# Binding a Mesorhizobium carrier domain

A serine at the start of a helix, flanked by an aspartate and a leucine, is the landmark of this site on the carrier domain-containing protein from Mesorhizobium sp. The binder is an 80-residue helical miniprotein. Nothing here has been tested at the bench: structures and binding outcomes alike come from a model.

Target: MGGMKLIREVYTGVDWPLLDSFGEHRPSRLMQDQVTEAIYAAIEEVNLQLPHEQRLEKSLQTRFFGPDGSGLDSLGLVNLIVLVEQKVEEHAGKSISLVNDEVMSLSDSPFESVAKLSNFITSQLQS

Starting binder: SSEELMERLKNQFKGPNGEEIYERAIEKIKDAGLEVSPELEEILEMDYDEMIDALESEDIEKISLFLELLDAAYDKLRGR

Modelled complex:
């Protein structure tokens, strides 16, 4: 029976985050990996528009901003937000907004690092 | 430097996704809920063509006001 394996191949590039057509549950780790890859794709595009010394590493530990102006400036952060929203929609097929009343009320910024942003976006997509 | 920043703005807003990036940036700034002066409010109402005209004419006053607005929104977006 090739249905389970064929369906996976036929669905190249797009997986449902929680359940596939096999009837098997997809772990939320797959969605988190898709979100992290979307963030990395956004970082690559942001880096094309940044001076070399301001370019971001594609790593879970990468910080988007730090004290005293390390990391992205205001233009860079807005650009990142727009691109992440675009890439997440492309990768996960669902639109999100990273600037809204919920985000603005958080005491712990989701924009501190790639890992925090990935966790935040994944939770938004699963809610 | 100011020359570097002007170059970045031109590359970003005149580039392949520039119109969408500009329109989304304005939307995100408005969503940040800033209190703005009437002068800055006029900048918020600029459409893409007006921003491009300002960049091409190197209208330093308009560009400086836009950057002031961006910096204020950036502080707010960091969860100030």

That serine, target S74, hydrogen-bonds to D71 in the binder's helix 5, which also reaches target F65, L77 and M104. Binder helix 1 covers target L75, with R8 forming a salt bridge to target D73, and helix 2 lies over target V82, E85 and V99. The starting design is the initial running best, and all changes are to the binder.

## Variant 1

E4M alters a helix 1 residue with no steady contact, and R24L replaces the helix 2 arginine that rests on target V82 and pairs with E85. Predicted affinity is about the same, so neither is kept. L24 still covers V82, and binder L70 gains target V78, which may offset the lost salt bridge.

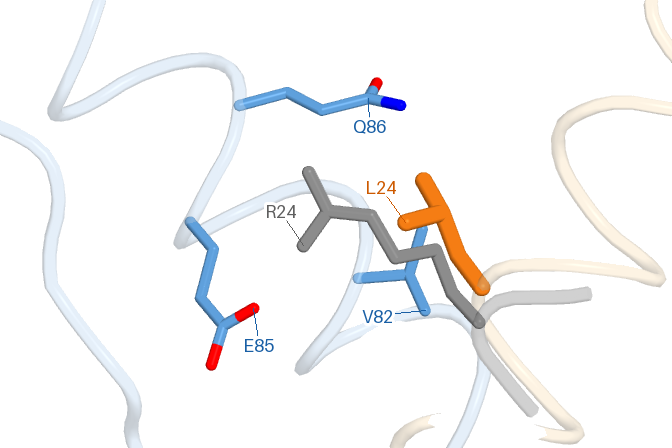
R24L near target V82, E85 and Q86, with the old side chain gray, the new one orange and target residues blue. Here and below, any dashes link polar atoms that lie close in one sampled model; the text follows the consensus of the predictions, so the two can differ.

## Variant 2

S37T changes a loop residue without steady contact, while R78M replaces a helix 5 arginine lying against target F65. The model finds this variant far more likely to bind, and it becomes the running best. M78 meets target F65, L77 and F111, a greasy pocket that plausibly suits methionine better than a charge. Binder R24 also switches its salt bridge from target E85 to E89. T37 makes no steady contact, though its share is not isolated.

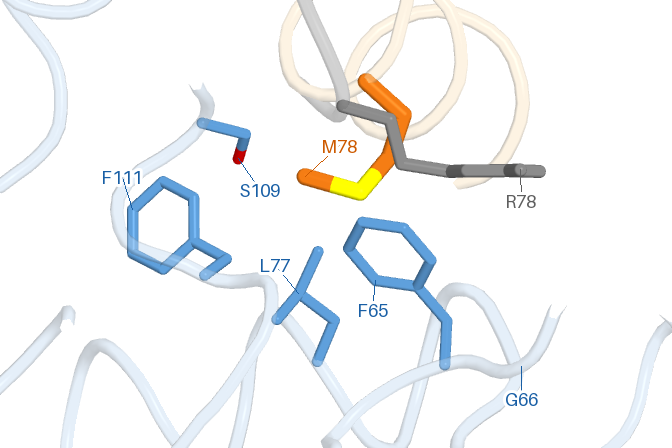
R78M among target F65, L77 and F111.

## Variant 3

Both changes fall in helix 5. Y74Q removes a ring that contacts target D73, S74 and L77 and hydrogen-bonds to the L72 backbone; L77Y enlarges a leucine touching target V99 and M104. This is a poorer predicted binder. Q74 retains only S74, Y77 meets target V103, M104 and F111, and the binder shifts, breaking the R24 salt bridge. Lost packing at 74 or added bulk at 77 could be responsible.

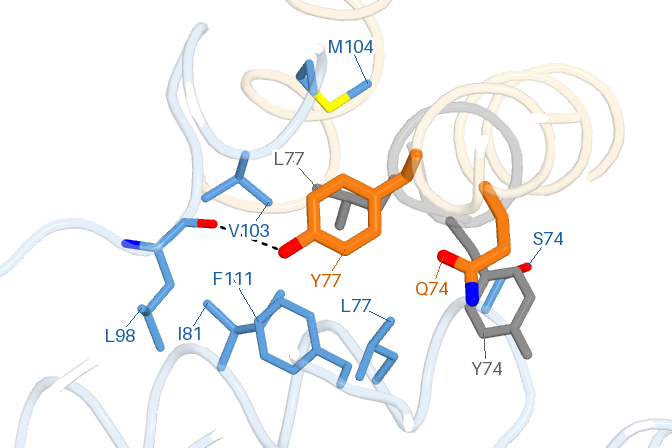
L77Y and Y74Q with target S74, L77, V103, M104 and F111.

## Variant 4

L5F enlarges a helix 1 leucine that only grazes target D73. Predicted binding is essentially unchanged, and the leucine stays. F5 reaches target L75, but binder R8, L9 and L70 already cover it, so further packing may add little.

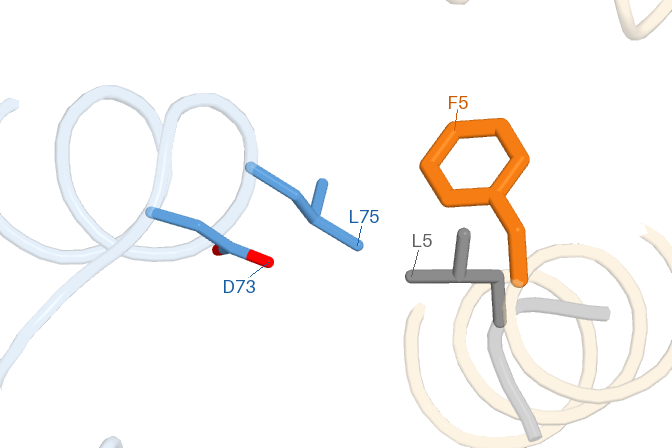
L5F beside target D73 and L75.

## Variant 5

In helix 2, A25G trims an alanine that brushes target V78 and V82, and D31P replaces an aspartate resting on V99. Predicted affinity is lower. G25 remains barely in contact, and P31 meets target N100 instead. Glycine and proline both tend to destabilize helices, a plausible cost here.

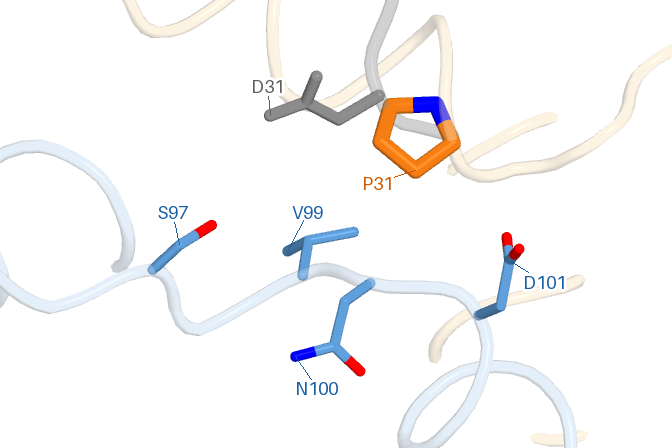
D31P near target V99 and N100.

## Variant 6

R24W replaces the arginine that now spans target V82, Q86 and E89, and K76Y replaces a helix 5 lysine lying on M104. By the model, binding is far less likely, and the binder cannot be placed reliably. The rings may fit poorly where flexible side chains lay, and tryptophan cannot pair with E89.

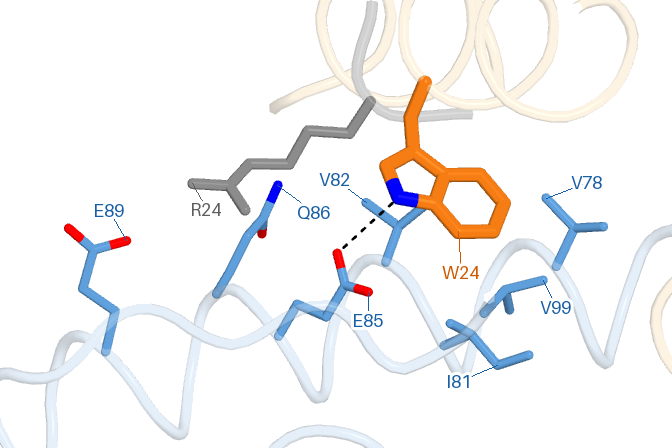
R24W with target V82, E85, Q86 and E89.

## Variant 7

D71L removes the hydrogen-bond partner of target S74, and M78N puts a short amide in place of the methionine contacting target F65, L77 and F111. The result is a much poorer predicted binder, with no trustworthy docking arrangement. Each change mismatches its surroundings, nonpolar against a hydroxyl and polar against hydrocarbon, so either could be the cause.

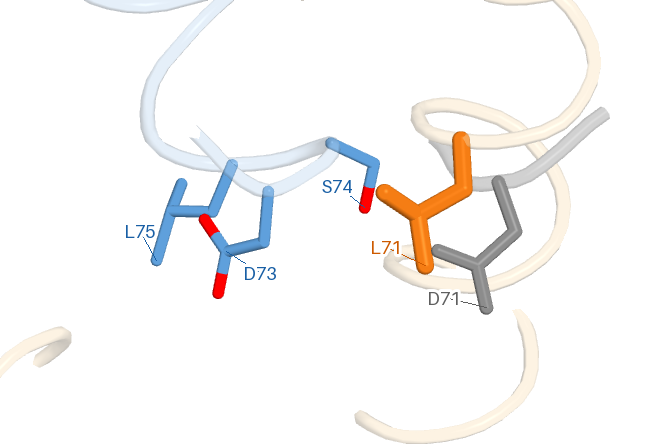
D71L near target D73, S74 and L75, with the variant overlaid on the earlier design's pose.

## Variant 8

L9Y changes a helix 1 leucine on target L75, and R80W changes the terminal arginine, which just skims L106. Predicted affinity is much lower. Y9 keeps L75 and W80 reaches target F65, but binder R8 leaves L75 and R24 trades target E89 for E85. Accommodating the rings may disturb the wider fit.

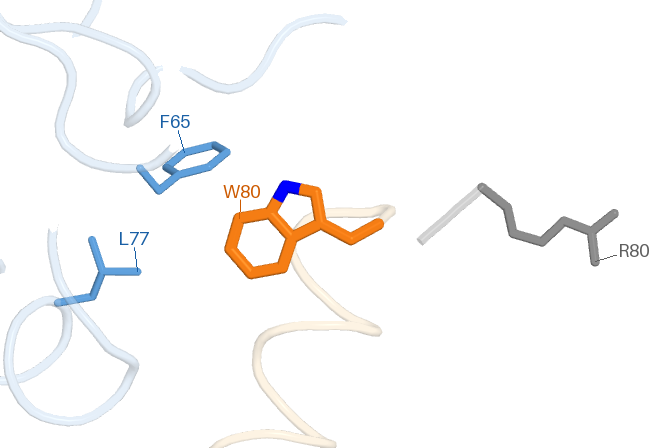
R80W by target F65 and L77, with the old binder overlaid on the new pose.

## Variant 9

I21V shortens a helix 2 residue at the fringe of target V82 and L83, while R24N shortens the arginine reaching V82, Q86 and E89. The model rates this variant less likely to bind. V21 hardly touches target N79, and N24 holds only V82. Asparagine's short reach and lack of charge may matter, although leucine was tolerated here in the starting design.

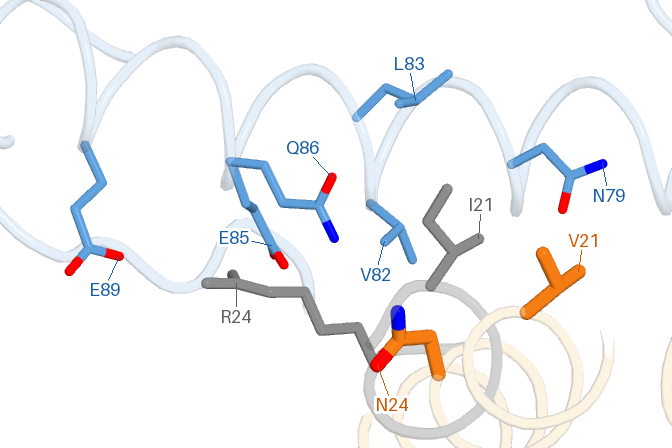
R24N and I21V with target N79, V82, Q86 and E89.

## Variant 10

N17Y alters a loop residue glancing off target Q86, and R24L again replaces the arginine on V82, Q86 and E89. This time the variant is a far poorer predicted binder. Y17 makes no real contact, and L24 keeps only V82. Given variant 1, either the tyrosine is costly or the arginine matters more now that it reaches E89.

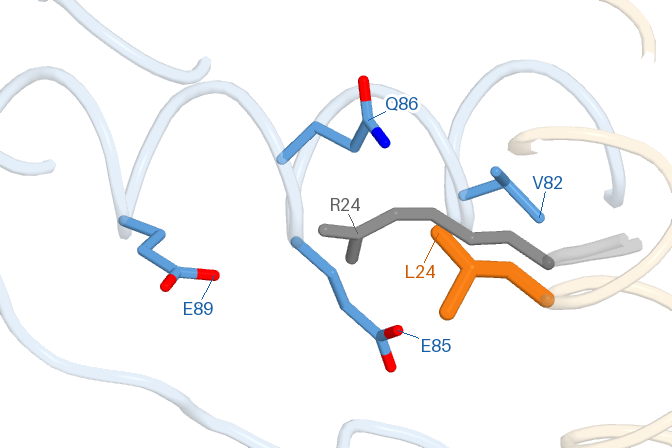
R24L facing target V82, E85, Q86 and E89.

## Variant 11

A25W enlarges the alanine just short of target V78 and V82, and L70Y replaces a helix 5 leucine contacting L75 and V78. Binding becomes far less likely by the model, which finds no dependable placement. Two large rings converging on V78 probably overcrowd it.

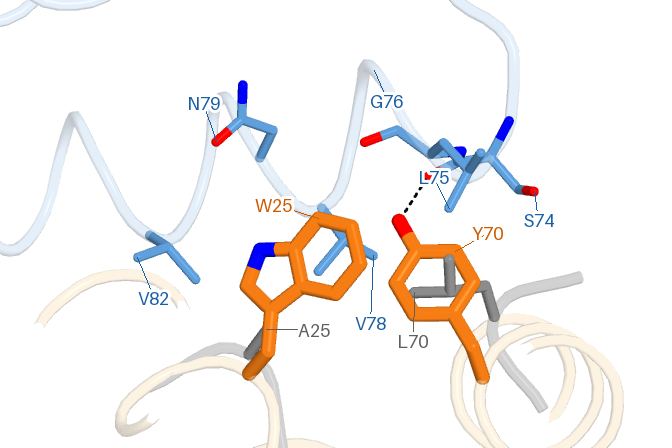
L70Y and A25W around target L75, V78 and V82.

## Variant 12

R24E reverses the charge paired with target E89, and R80Y replaces the terminal arginine near L106. Predicted affinity is far lower, and the complex's geometry is uncertain. Repulsion from target E85 and E89 is a reasonable explanation, though the tyrosine may contribute.

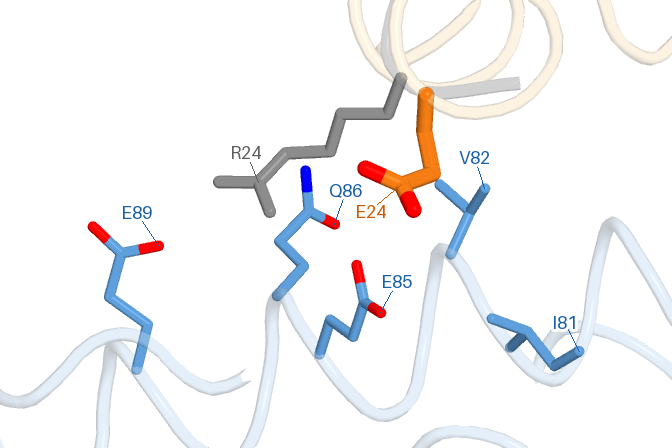
R24E near target E85 and E89, with the variant overlaid on the earlier design's pose.

## Variant 13

Q12L is a lone change in helix 1, where the glutamine lies against target N79. It yields a far better predicted binder and the new running best. L12 touches the same N79, so the contacts do not explain the gain. Leucine may simply be cheaper to bury than an amide, or may steady the helix.

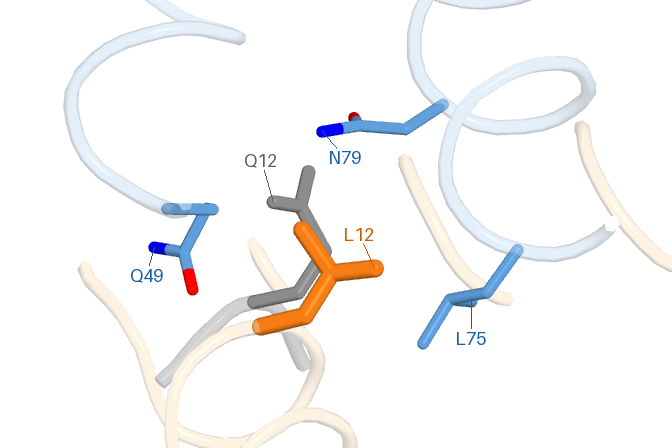
Q12L among target Q49, L75 and N79.

## Variant 14

A25I extends the alanine hovering over target V78 and V82, and Y74M replaces the tyrosine on D73, S74 and L77. Predicted affinity is higher, and both changes enter the running best. I25 now packs against both valines, while M74 contacts target S74, L77 and V78. Together they seem to enclose V78 without crowding it; their separate contributions are unknown.

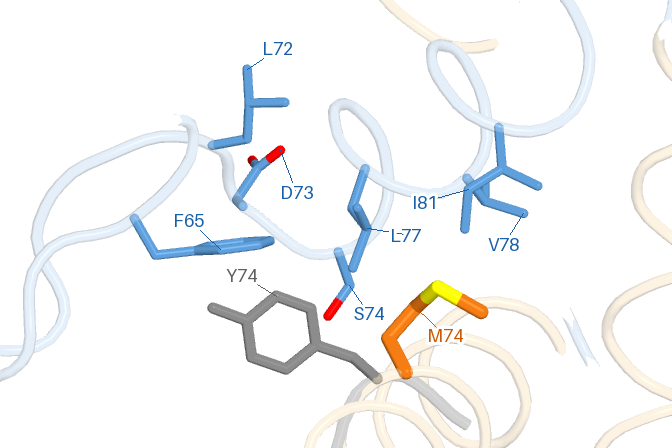
Y74M with target S74, L77 and V78.

## Variant 15

L12M changes the leucine on target N79, and D71M replaces the aspartate bonded to S74. This variant is much less likely to bind, by the model. M12 keeps N79 and adds target L75, but M71 has no steady partner, and binder K28 and D31 lose contacts. The missing hydrogen bond is the natural suspect, as it could be in variant 7, though neither isolates it.

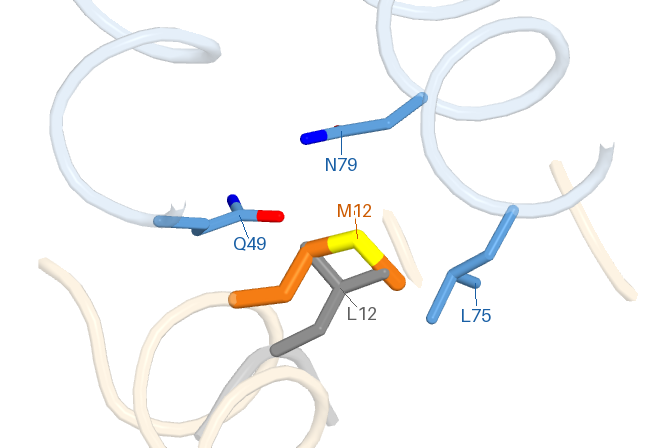
L12M near target Q49, L75 and N79.

## Variant 16

E20M replaces a helix 2 glutamate that hydrogen-bonds to target Q86. Predicted affinity hardly moves, and the running best stands. M20 packs against Q86 instead, suggesting that this edge of the site accepts either kind of contact.

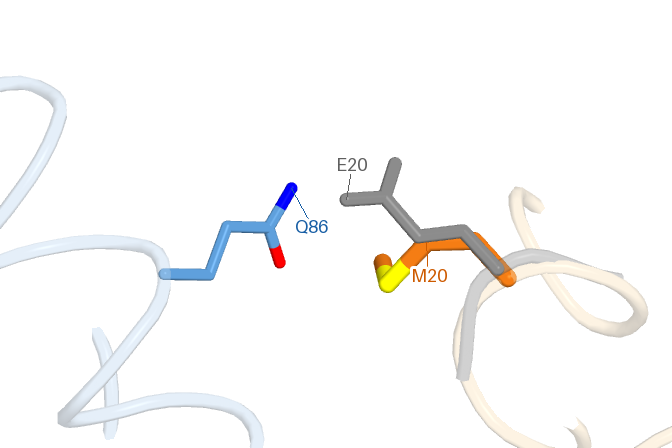
E20M beside target Q86.

## Variant 17

L77Y is now made alone, replacing the binder leucine nestled among target V99, V103 and F111. It gives a poorer predicted binder. Y77 keeps V99 and gains M104 but loses V103 and F111, while binder K28 comes off target I81 and E85. As variant 3 also suggests, tyrosine seems too bulky or polar to replace leucine here.

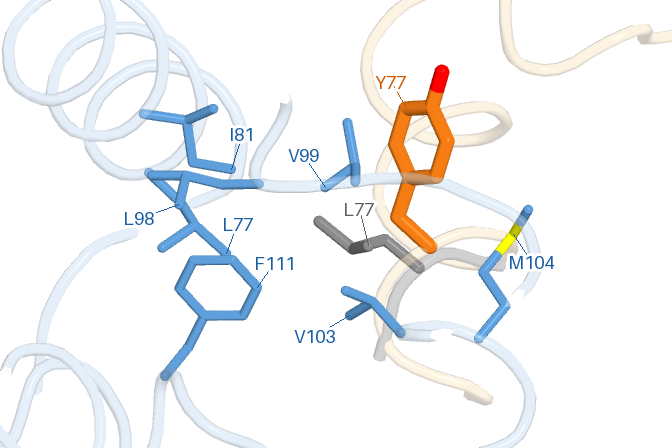
L77Y among target V99, V103, M104 and F111.

## Variant 18

M74L swaps the methionine on target S74, L77 and V78 for a branched side chain, and R80F replaces the terminal arginine, now skirting F65. The predicted affinity is much lower. L74 keeps the same partners and F80 packs on F65, yet binder K28, D31 and K76 lose contacts. Every aromatic tried at 80 accompanies a large predicted loss, though always with another change.

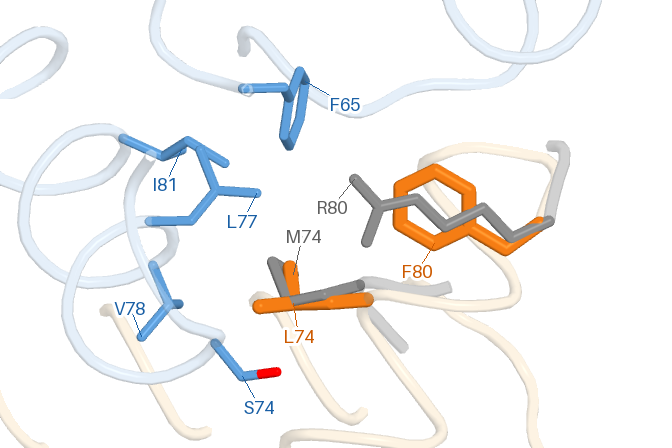
M74L and R80F with target F65, S74, L77 and V78.

## What this target wants

The best design overall is variant 14, which carries Q12L, A25I, S37T, Y74M and R78M. It is a far better predicted binder than the start, with a confidently modelled interface.

Final binder: SSEELMERLKNLFKGPNGEEIYERIIEKIKDAGLEVTPELEEILEMDYDEMIDALESEDIEKISLFLELLDAAMDKLMGR

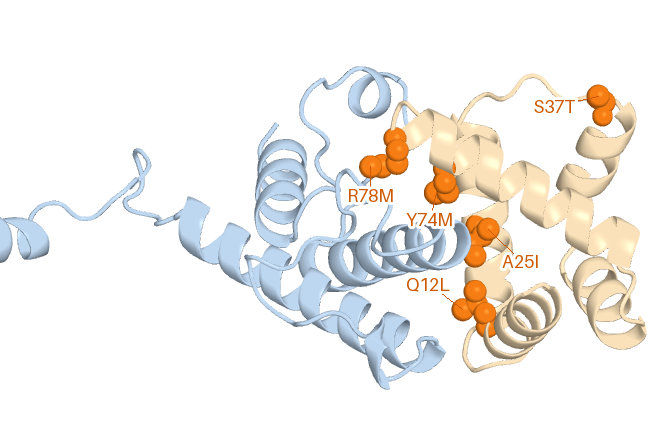
The final complex, with the target pale blue, the binder pale orange and side chains that differ from the start as orange spheres.

The predictions favor a nonpolar core of medium-sized side chains. On the binder, that means M78 against target F65, L77 and F111; L77 against target V99, V103 and F111; and I25, L70 and M74 around target V78. Binder L9 covers target L75, and leucine at 12, beside target N79, gives the clearest gain from a single change.

Around that core, the preferred designs keep polar partners: binder D71 for target S74, R8 for D73, and R24 and K28 for the acidic E89 and E85. Binder positions 5 and 20 appear more forgiving.

The predictions argue against tyrosine at binder 77. More tentatively, since these changes came in pairs, they disfavor aromatics at 9, 17, 24, 25, 70, 76 and 80, negative charge at 24, polar side chains at 78, loss of D71, and glycine or proline in helix 2.